Client: The target is a PilZ domain-containing protein from Sphingomonas: MSVQPIDAHEQRANLRLTLHAEGRLSEPYAGQHGIELLDISSTGARISTYRRFHTGQTLYLTVDQLRSIKCEVRWSRPGEVGVAFERPLHVAILEHLAAAHRT

The starting antibody Fv is: VH: EVQLVQSGAEVKKPGSSVKVSCKASGYTSNNYSISWVRQAPGQGLEWMGVIAIIYDETNYAQKFQGRVTITADESTSTAYMELSSLRSEDTAVYYCARQDGDGYGVFDYWGQGTLVTVSS VL: NFMLTQPHSVSESPGKTVTISCTRSSGSIDDDPVQWYQQRPGSAPTTVIYENNKRASGVPDRFSGSIDSSSNSASLTISGLKTEDEADYYCQSYDSKTDRFVFGGGTKLTVL

Folding the sequences together gives this model.
Amino acid sequence: MSVQPIDAHEQRANLRLTLHAEGRLSEPYAGQHGIELLDISSTGARISTYRRFHTGQTLYLTVDQLRSIKCEVRWSRPGEVGVAFERPLHVAILEHLAAAHRT
Amino acid sequence: EVQLVQSGAEVKKPGSSVKVSCKASGYTSNNYSISWVRQAPGQGLEWMGVIAIIYDETNYAQKFQGRVTITADESTSTAYMELSSLRSEDTAVYYCARQDGDGYGVFDYWGQGTLVTVSS
Amino acid sequence: NFMLTQPHSVSESPGKTVTISCTRSSGSIDDDPVQWYQQRPGSAPTTVIYENNKRASGVPDRFSGSIDSSSNSASLTISGLKTEDEADYYCQSYDSKTDRFVFGGGTKLTVL
């Protein structure tokens, strides 16, 4: 959560979607793991997984058969990992996920 | 069927570099990694580094950081390992080995090995 | 990185059972799957066991793998030993903290 003002032009780039989407997290050399995506923004995601990861570890996230998204582990705890994306996601990706997973 | 074919044996002088190639065939996707593993005469297997083909990511064993460079050319399905500043202790058989990107770090296919001899 | 420690050599008679240990020095053996390779003289290694306890295709069922959380180790067990089993055996795992692969030092199996 940001405590700083964000101008209206940038507010869409910081939107965070809460969802429950199946996906995969790939370690670049040691295979991939089934996961559930819990929320996502243009800069990061929170993911449900039983696999332990380490802060700074490089992973690749795949959801809805979109291209793999390179990310870095920010934190990991039992059952859950938080990641930051190497480059901000295009808003169209967030719009796709919002449309595909609305209830 | 997956096959890994390596370049031929080499004799090198101390202080020079060697570049070994590993040509892959029989793959249906680029979702794999190639590691380089060496074995000095009478010694065990020593992992040197890896390239993940689909992500073009490399990582190296700390012992070889700064001396080894691993690259790949997807257009020819060939990985390369270059080891610089060679010493007699680098005399070994150098293997390339594949890891399936959907696997769990298993080296499921190995090249035939390339003997590199470093001598004066 | 953690280390994987194996005995330097083991020997046993044909028809008997041998167990080769592979002890992980730090972190849990449960965190990263263990593989086992057989290497005969002059040849590249071949997979015997992957993902702790799964046999590779064509490997006889007298080869088995296991892990033990309490001793932080993996084991390769070969029952009904045959002279053809004489080889070097390596365990291997992955250090997910550093994204590096780790081999054990190798065990020479002699069948007397």

Consultant: All structures and binding effects here are computed predictions that experiments would have to confirm.

Client: Numbering sequentially along each chain, what do heavy-chain Y55L and light-chain D32N and F101L do together?

Consultant: Tyr55 rests against target Pro28 and Tyr60, Asp32 forms a salt bridge with target Arg51, and Phe101 touches target Tyr29. The variant ranks far worse, with no reliable binding mode. Losing two rings and a charge probably weakens several contacts, but their shares cannot be separated.

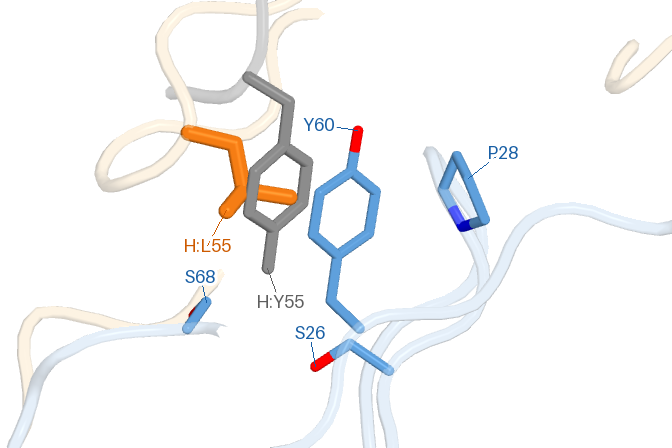
Heavy-chain Y55L, with the old side chain gray, the new one orange, and target Ser26, Pro28, Tyr60 and Ser68 blue. In every panel, a dashed line is a polar contact in that particular model; the text follows the consensus of the predictions, so the two can differ.

Client: What about light-chain D32E alone, lengthening the partner of target Arg51?

Consultant: It ranks level with the start and is not kept. The salt bridge survives, but Glu32 lies near target Glu27, whose like charge may cancel any gain.

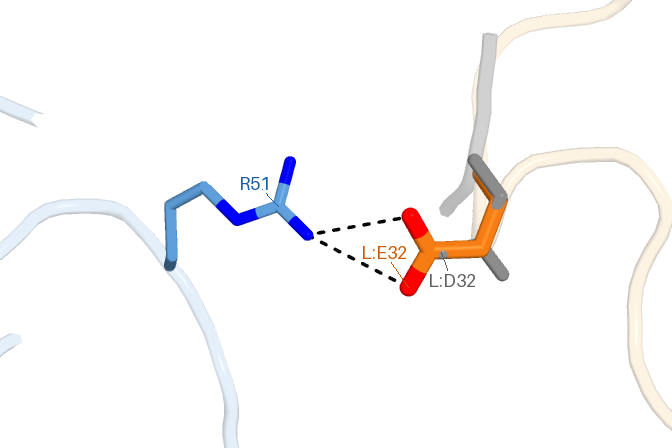
Light-chain D32E beside target Arg51.

Client: And light-chain K97R, where lysine leans on target His54?

Consultant: The predicted effect is neutral, so the starting design stays. Arginine keeps that contact and adds a hydrogen bond to His54, perhaps worth little in competition with water.

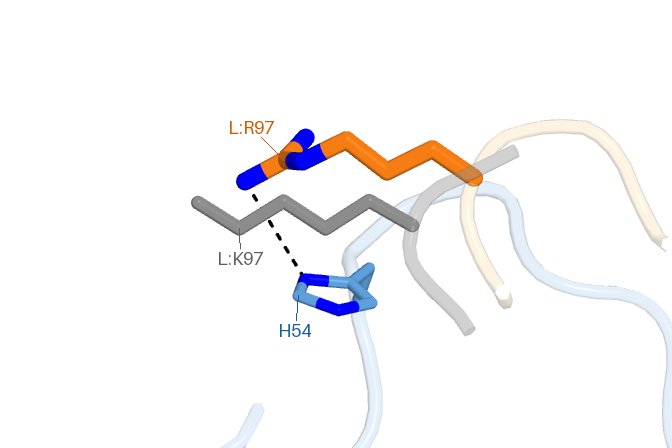
Light-chain K97R beside target His54.

Client: Suppose light-chain K97R comes with light-chain D99E and heavy-chain Y55F. Asp99 touches target Tyr29, and Tyr55 touches target Pro28 and Tyr60.

Consultant: This is superior by the score and becomes the best design so far. Phe55 adds target Ser26 to its contacts, while Glu99 also reaches target Gln57 and hydrogen-bonds to the backbone of target Thr58. Arg97 stays against target His54, and heavy-chain Glu57 gains packing against target Pro28 and Tyr60. A closer fit may explain it, though no single substitution can be credited.

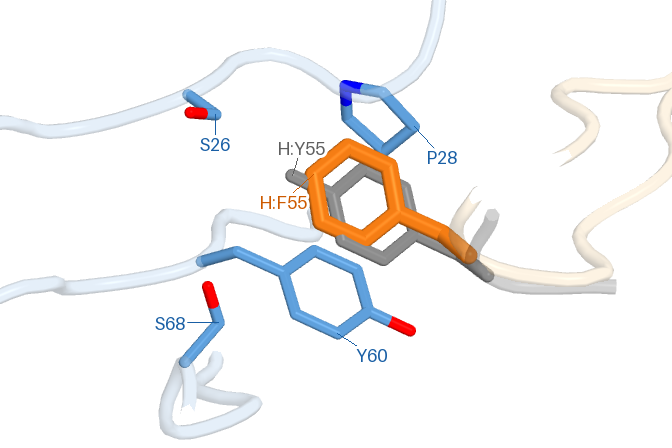
Heavy-chain Y55F with target Ser26, Pro28, Tyr60 and Ser68.

Client: From there, does heavy-chain F55W matter? Phe55 covers target Ser26, Pro28 and Tyr60.

Consultant: The ranking hardly moves, and Phe55 stays. Tryptophan also reaches target Ser68, but heavy-chain Ala52 loses touch with target Pro28, so the bigger ring seems to trade one contact for another.

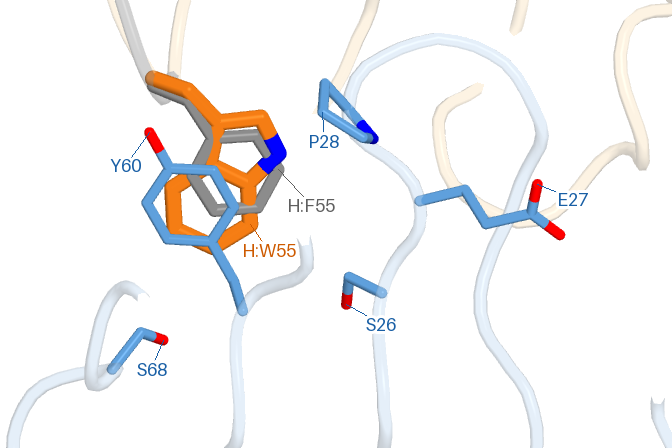
Heavy-chain F55W with target Ser26, Glu27, Pro28, Tyr60 and Ser68.

Client: How does heavy-chain E57Y fare?

Consultant: Glu57 lies against target Pro28, Tyr29 and Tyr60, hydrogen-bonds to that Tyr60, and pairs with the charge of target Lys70. The predicted effect is strongly negative, and the complex cannot be modelled with confidence. Tyrosine is bulkier and cannot form the salt bridge, which are the likely problems.

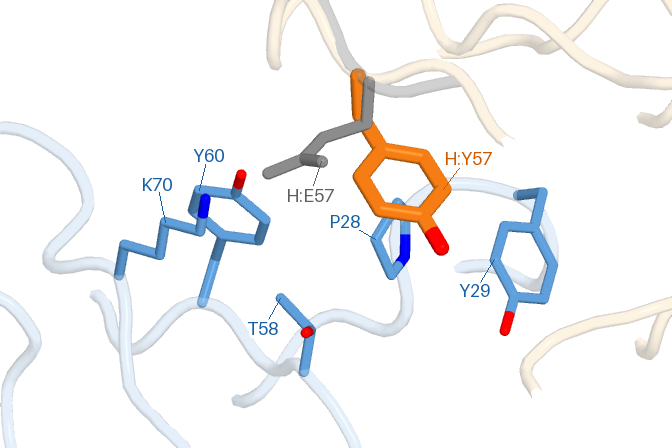
Heavy-chain E57Y with target Pro28, Tyr29, Tyr60 and Lys70.

Client: What of heavy-chain V50F, A52Y and T58W? Val50 and Ala52 touch target Tyr29, Ala52 also meets target Pro28, and the backbone of Thr58 hydrogen-bonds to that same Tyr29.

Consultant: That variant is far inferior by the score and has no dependable placement. Three large aromatics plausibly crowd the space that target Tyr29 occupies.

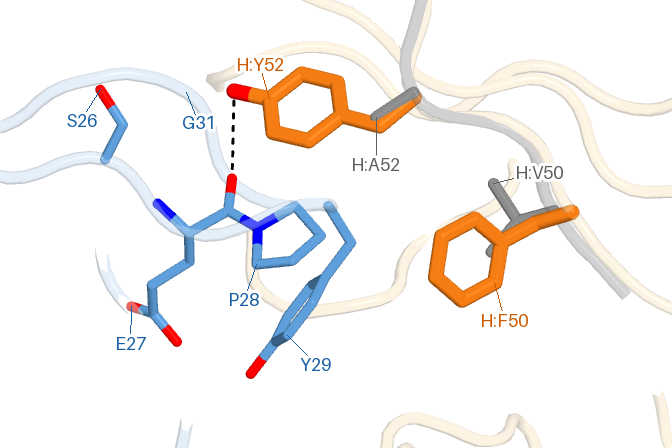
Heavy-chain A52Y and V50F with target Ser26, Glu27, Pro28, Tyr29 and Gly31.

Client: And heavy-chain G103I with light-chain D32E? Gly103 has no stable target contact at this stage, and Asp32 pairs with target Arg51.

Consultant: It ranks better, and both substitutions carry forward. Ile103 only grazes target Ala30 and Gly31, and Glu32 keeps the salt bridge. Heavy-chain Tyr104 now touches target Glu27 and Ala30 and hydrogen-bonds to the former. Two hydrogen bonds disappear, from light-chain Asp31 to target Arg51 and from light-chain Glu99 to target Thr58. Since D32E alone is neutral in the starting design, replacing the flexible glycine may be what helps, by steadying the loop around Tyr104.

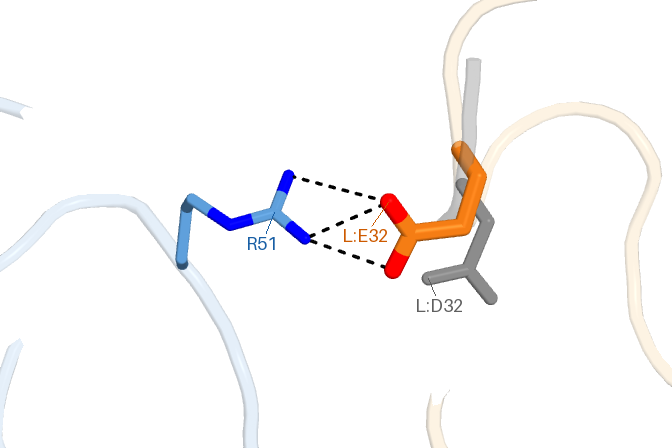
Light-chain D32E next to target Arg51.

Client: What happens with heavy-chain F55Y plus light-chain Y94A? Phe55 meets target Ser26, Pro28 and Tyr60, while Tyr94 sits against target Ala30.

Consultant: The pair ranks far worse, leaving no trustworthy model of the interface. The starting design accommodates Tyr55, so I suspect the loss of the Tyr94 ring, although this variant does not isolate it.

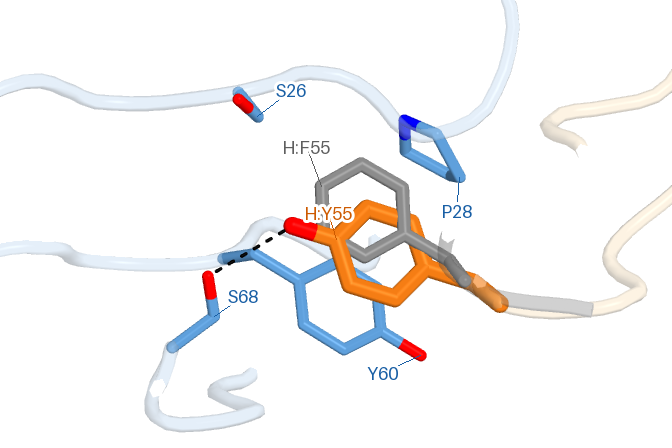
Heavy-chain F55Y with target Ser26, Pro28, Tyr60 and Ser68.

Client: How about heavy-chain E57W, replacing the glutamate that bonds to target Tyr60 and Lys70?

Consultant: By the score it is far inferior, and its position on the target is uncertain. Both aromatic replacements do badly, suggesting that this site needs the charge or slimmer shape of glutamate.

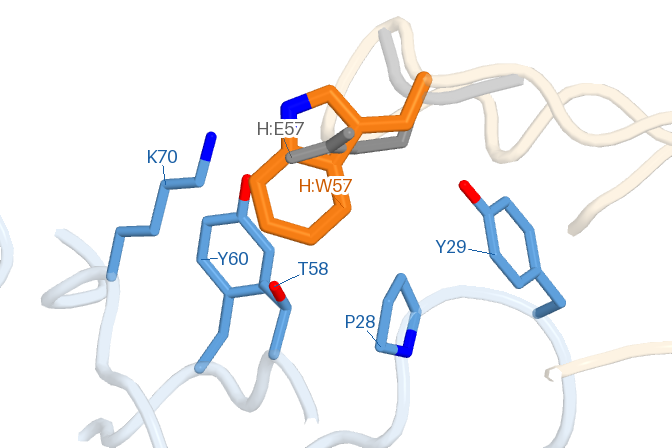
Heavy-chain E57W, laid onto the earlier design's pose, with target Pro28, Tyr29, Tyr60 and Lys70.

Client: Heavy-chain Ile53 makes no lasting contact with the target. What does I53P do?

Consultant: The predicted effect is positive, making this the best design so far. Proline has no lasting contact either, but heavy-chain Asn31 gains hydrogen bonds to target Ser26 and Gln32 and rests against the latter. Proline restricts the backbone, so it may shape CDR-H2 in a way that helps position neighbouring CDR-H1.

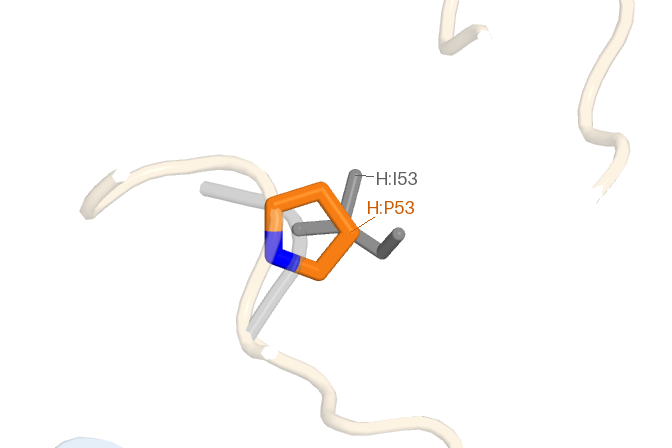
Heavy-chain I53P, with no target residue close enough to be drawn.

Client: And heavy-chain Q99I? The glutamine touches target Ala30 and hydrogen-bonds to its backbone.

Consultant: This variant is superior by the score and is kept. Isoleucine retains the Ala30 contact without the hydrogen bond, while heavy-chain Asn31 loses its bond to target Ser26 and its packing against target Gln32. The contacts alone do not explain the gain; a nonpolar side chain may simply be easier to bury beside alanine.

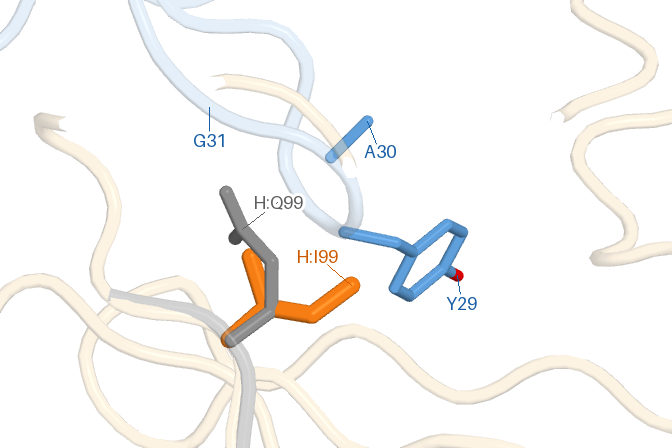
Heavy-chain Q99I with target Tyr29, Ala30 and Gly31.

Client: What about light-chain E99F, where glutamate lies against target Tyr29?

Consultant: It ranks far worse. Phenylalanine touches target Tyr29 and Gln57, and heavy-chain Tyr104 gains contacts with target Gln32 and His33. However, heavy-chain Asn31, Ala52 and Ile99 lose their contacts with target Gln32, Pro28 and Ala30, respectively. The rigid ring may nudge the target loop out of its seat.

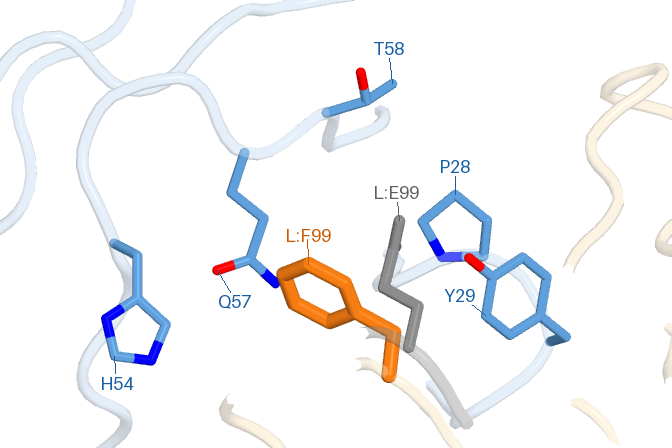
Light-chain E99F with target Pro28, Tyr29, His54, Gln57 and Thr58.

Client: Consider heavy-chain V50L and F55L with light-chain F101I. Val50 touches target Tyr29, Phe55 covers target Ser26, Pro28 and Tyr60, and Phe101 meets target Tyr29 and Ala30.

Consultant: The predicted effect is large and negative, with no credible docking. All three remain hydrophobic, so shape probably matters too, though any of them could be responsible.

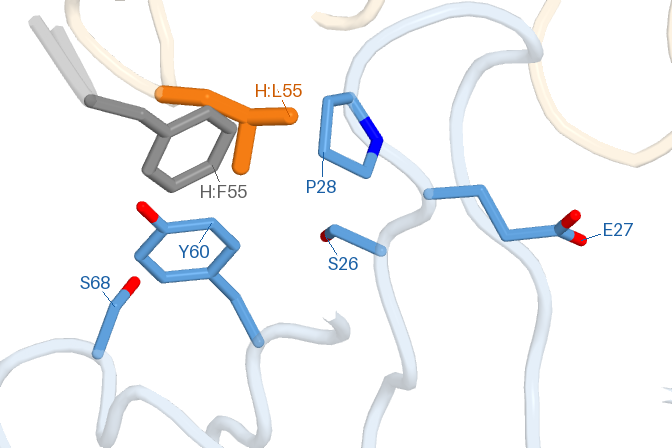
Heavy-chain F55L with target Ser26, Glu27, Pro28, Tyr60 and Ser68.

Client: Heavy-chain Gly105 shares a backbone-to-backbone hydrogen bond with target Ala30. How does G105A compare?

Consultant: It ranks about the same, and glycine stays. The bond persists, presumably because it needs no side chain and the added methyl fits.

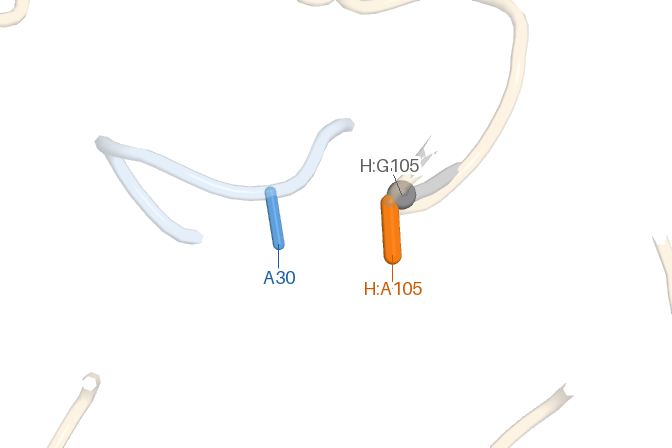
Heavy-chain G105A beside target Ala30.

Client: And heavy-chain N31D and I99T with light-chain A56P? Asn31 hydrogen-bonds to target Gln32, Ile99 touches target Ala30, and Ala56 has no regular target partner.

Consultant: The predicted effect is neutral, so none is adopted. Asp31 loses the bond, Thr99 swaps its packing for a hydrogen bond to the backbone of target Tyr29, and Pro56 remains unengaged. Heavy-chain Tyr32 gains contacts with target Glu27 and Pro28, while heavy-chain Ala52 leaves that Pro28. Gains and losses appear to balance.

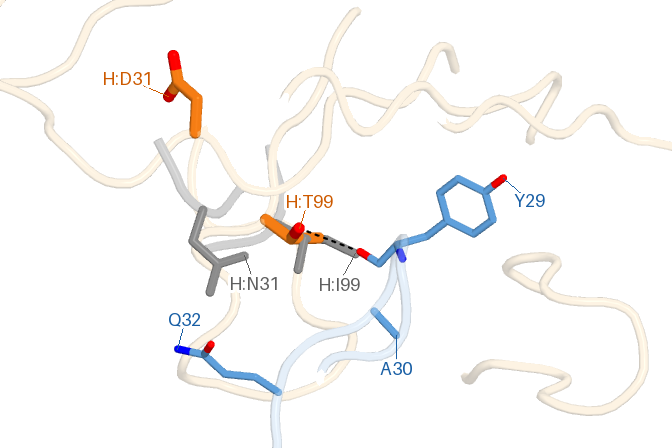
Heavy-chain I99T and N31D with target Tyr29, Ala30 and Gln32.

Client: Which design is best overall?

Consultant: The one carrying heavy-chain I53P, Y55F, Q99I and G103I with light-chain D32E, K97R and D99E. It ranks far better than the start, and its interface is confidently predicted: VH: EVQLVQSGAEVKKPGSSVKVSCKASGYTSNNYSISWVRQAPGQGLEWMGVIAPIFDETNYAQKFQGRVTITADESTSTAYMELSSLRSEDTAVYYCARIDGDIYGVFDYWGQGTLVTVSS VL: NFMLTQPHSVSESPGKTVTISCTRSSGSIDDEPVQWYQQRPGSAPTTVIYENNKRASGVPDRFSGSIDSSSNSASLTISGLKTEDEADYYCQSYDSRTERFVFGGGTKLTVL

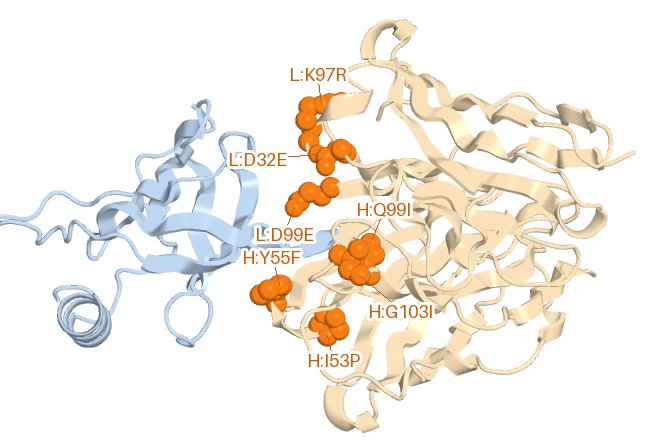
The whole final complex, with the target pale blue, the binder pale orange and side chains that differ from the start as orange spheres.

Client: So what does this target want from a binder?

Consultant: The predictions favor a snug enclosure for target Pro28, Tyr29 and Ala30. That means compact heavy-chain Val50 and Ala52, nonpolar heavy-chain Ile99, flexible light-chain Glu99, and aromatic rings at heavy-chain 55 and 104 and light-chain 94 and 101. Around this core, they favor heavy-chain Glu57 facing target Tyr60 and Lys70, and either acidic residue at light-chain 32 facing target Arg51. Heavy-chain Pro53, and possibly Ile103, seem to help through loop shape.

They argue against aromatics at heavy-chain 57 or light-chain 99, and against combinations that crowd target Tyr29 or remove the binder's existing rings. An extra contact or hydrogen bond does not by itself improve predicted binding.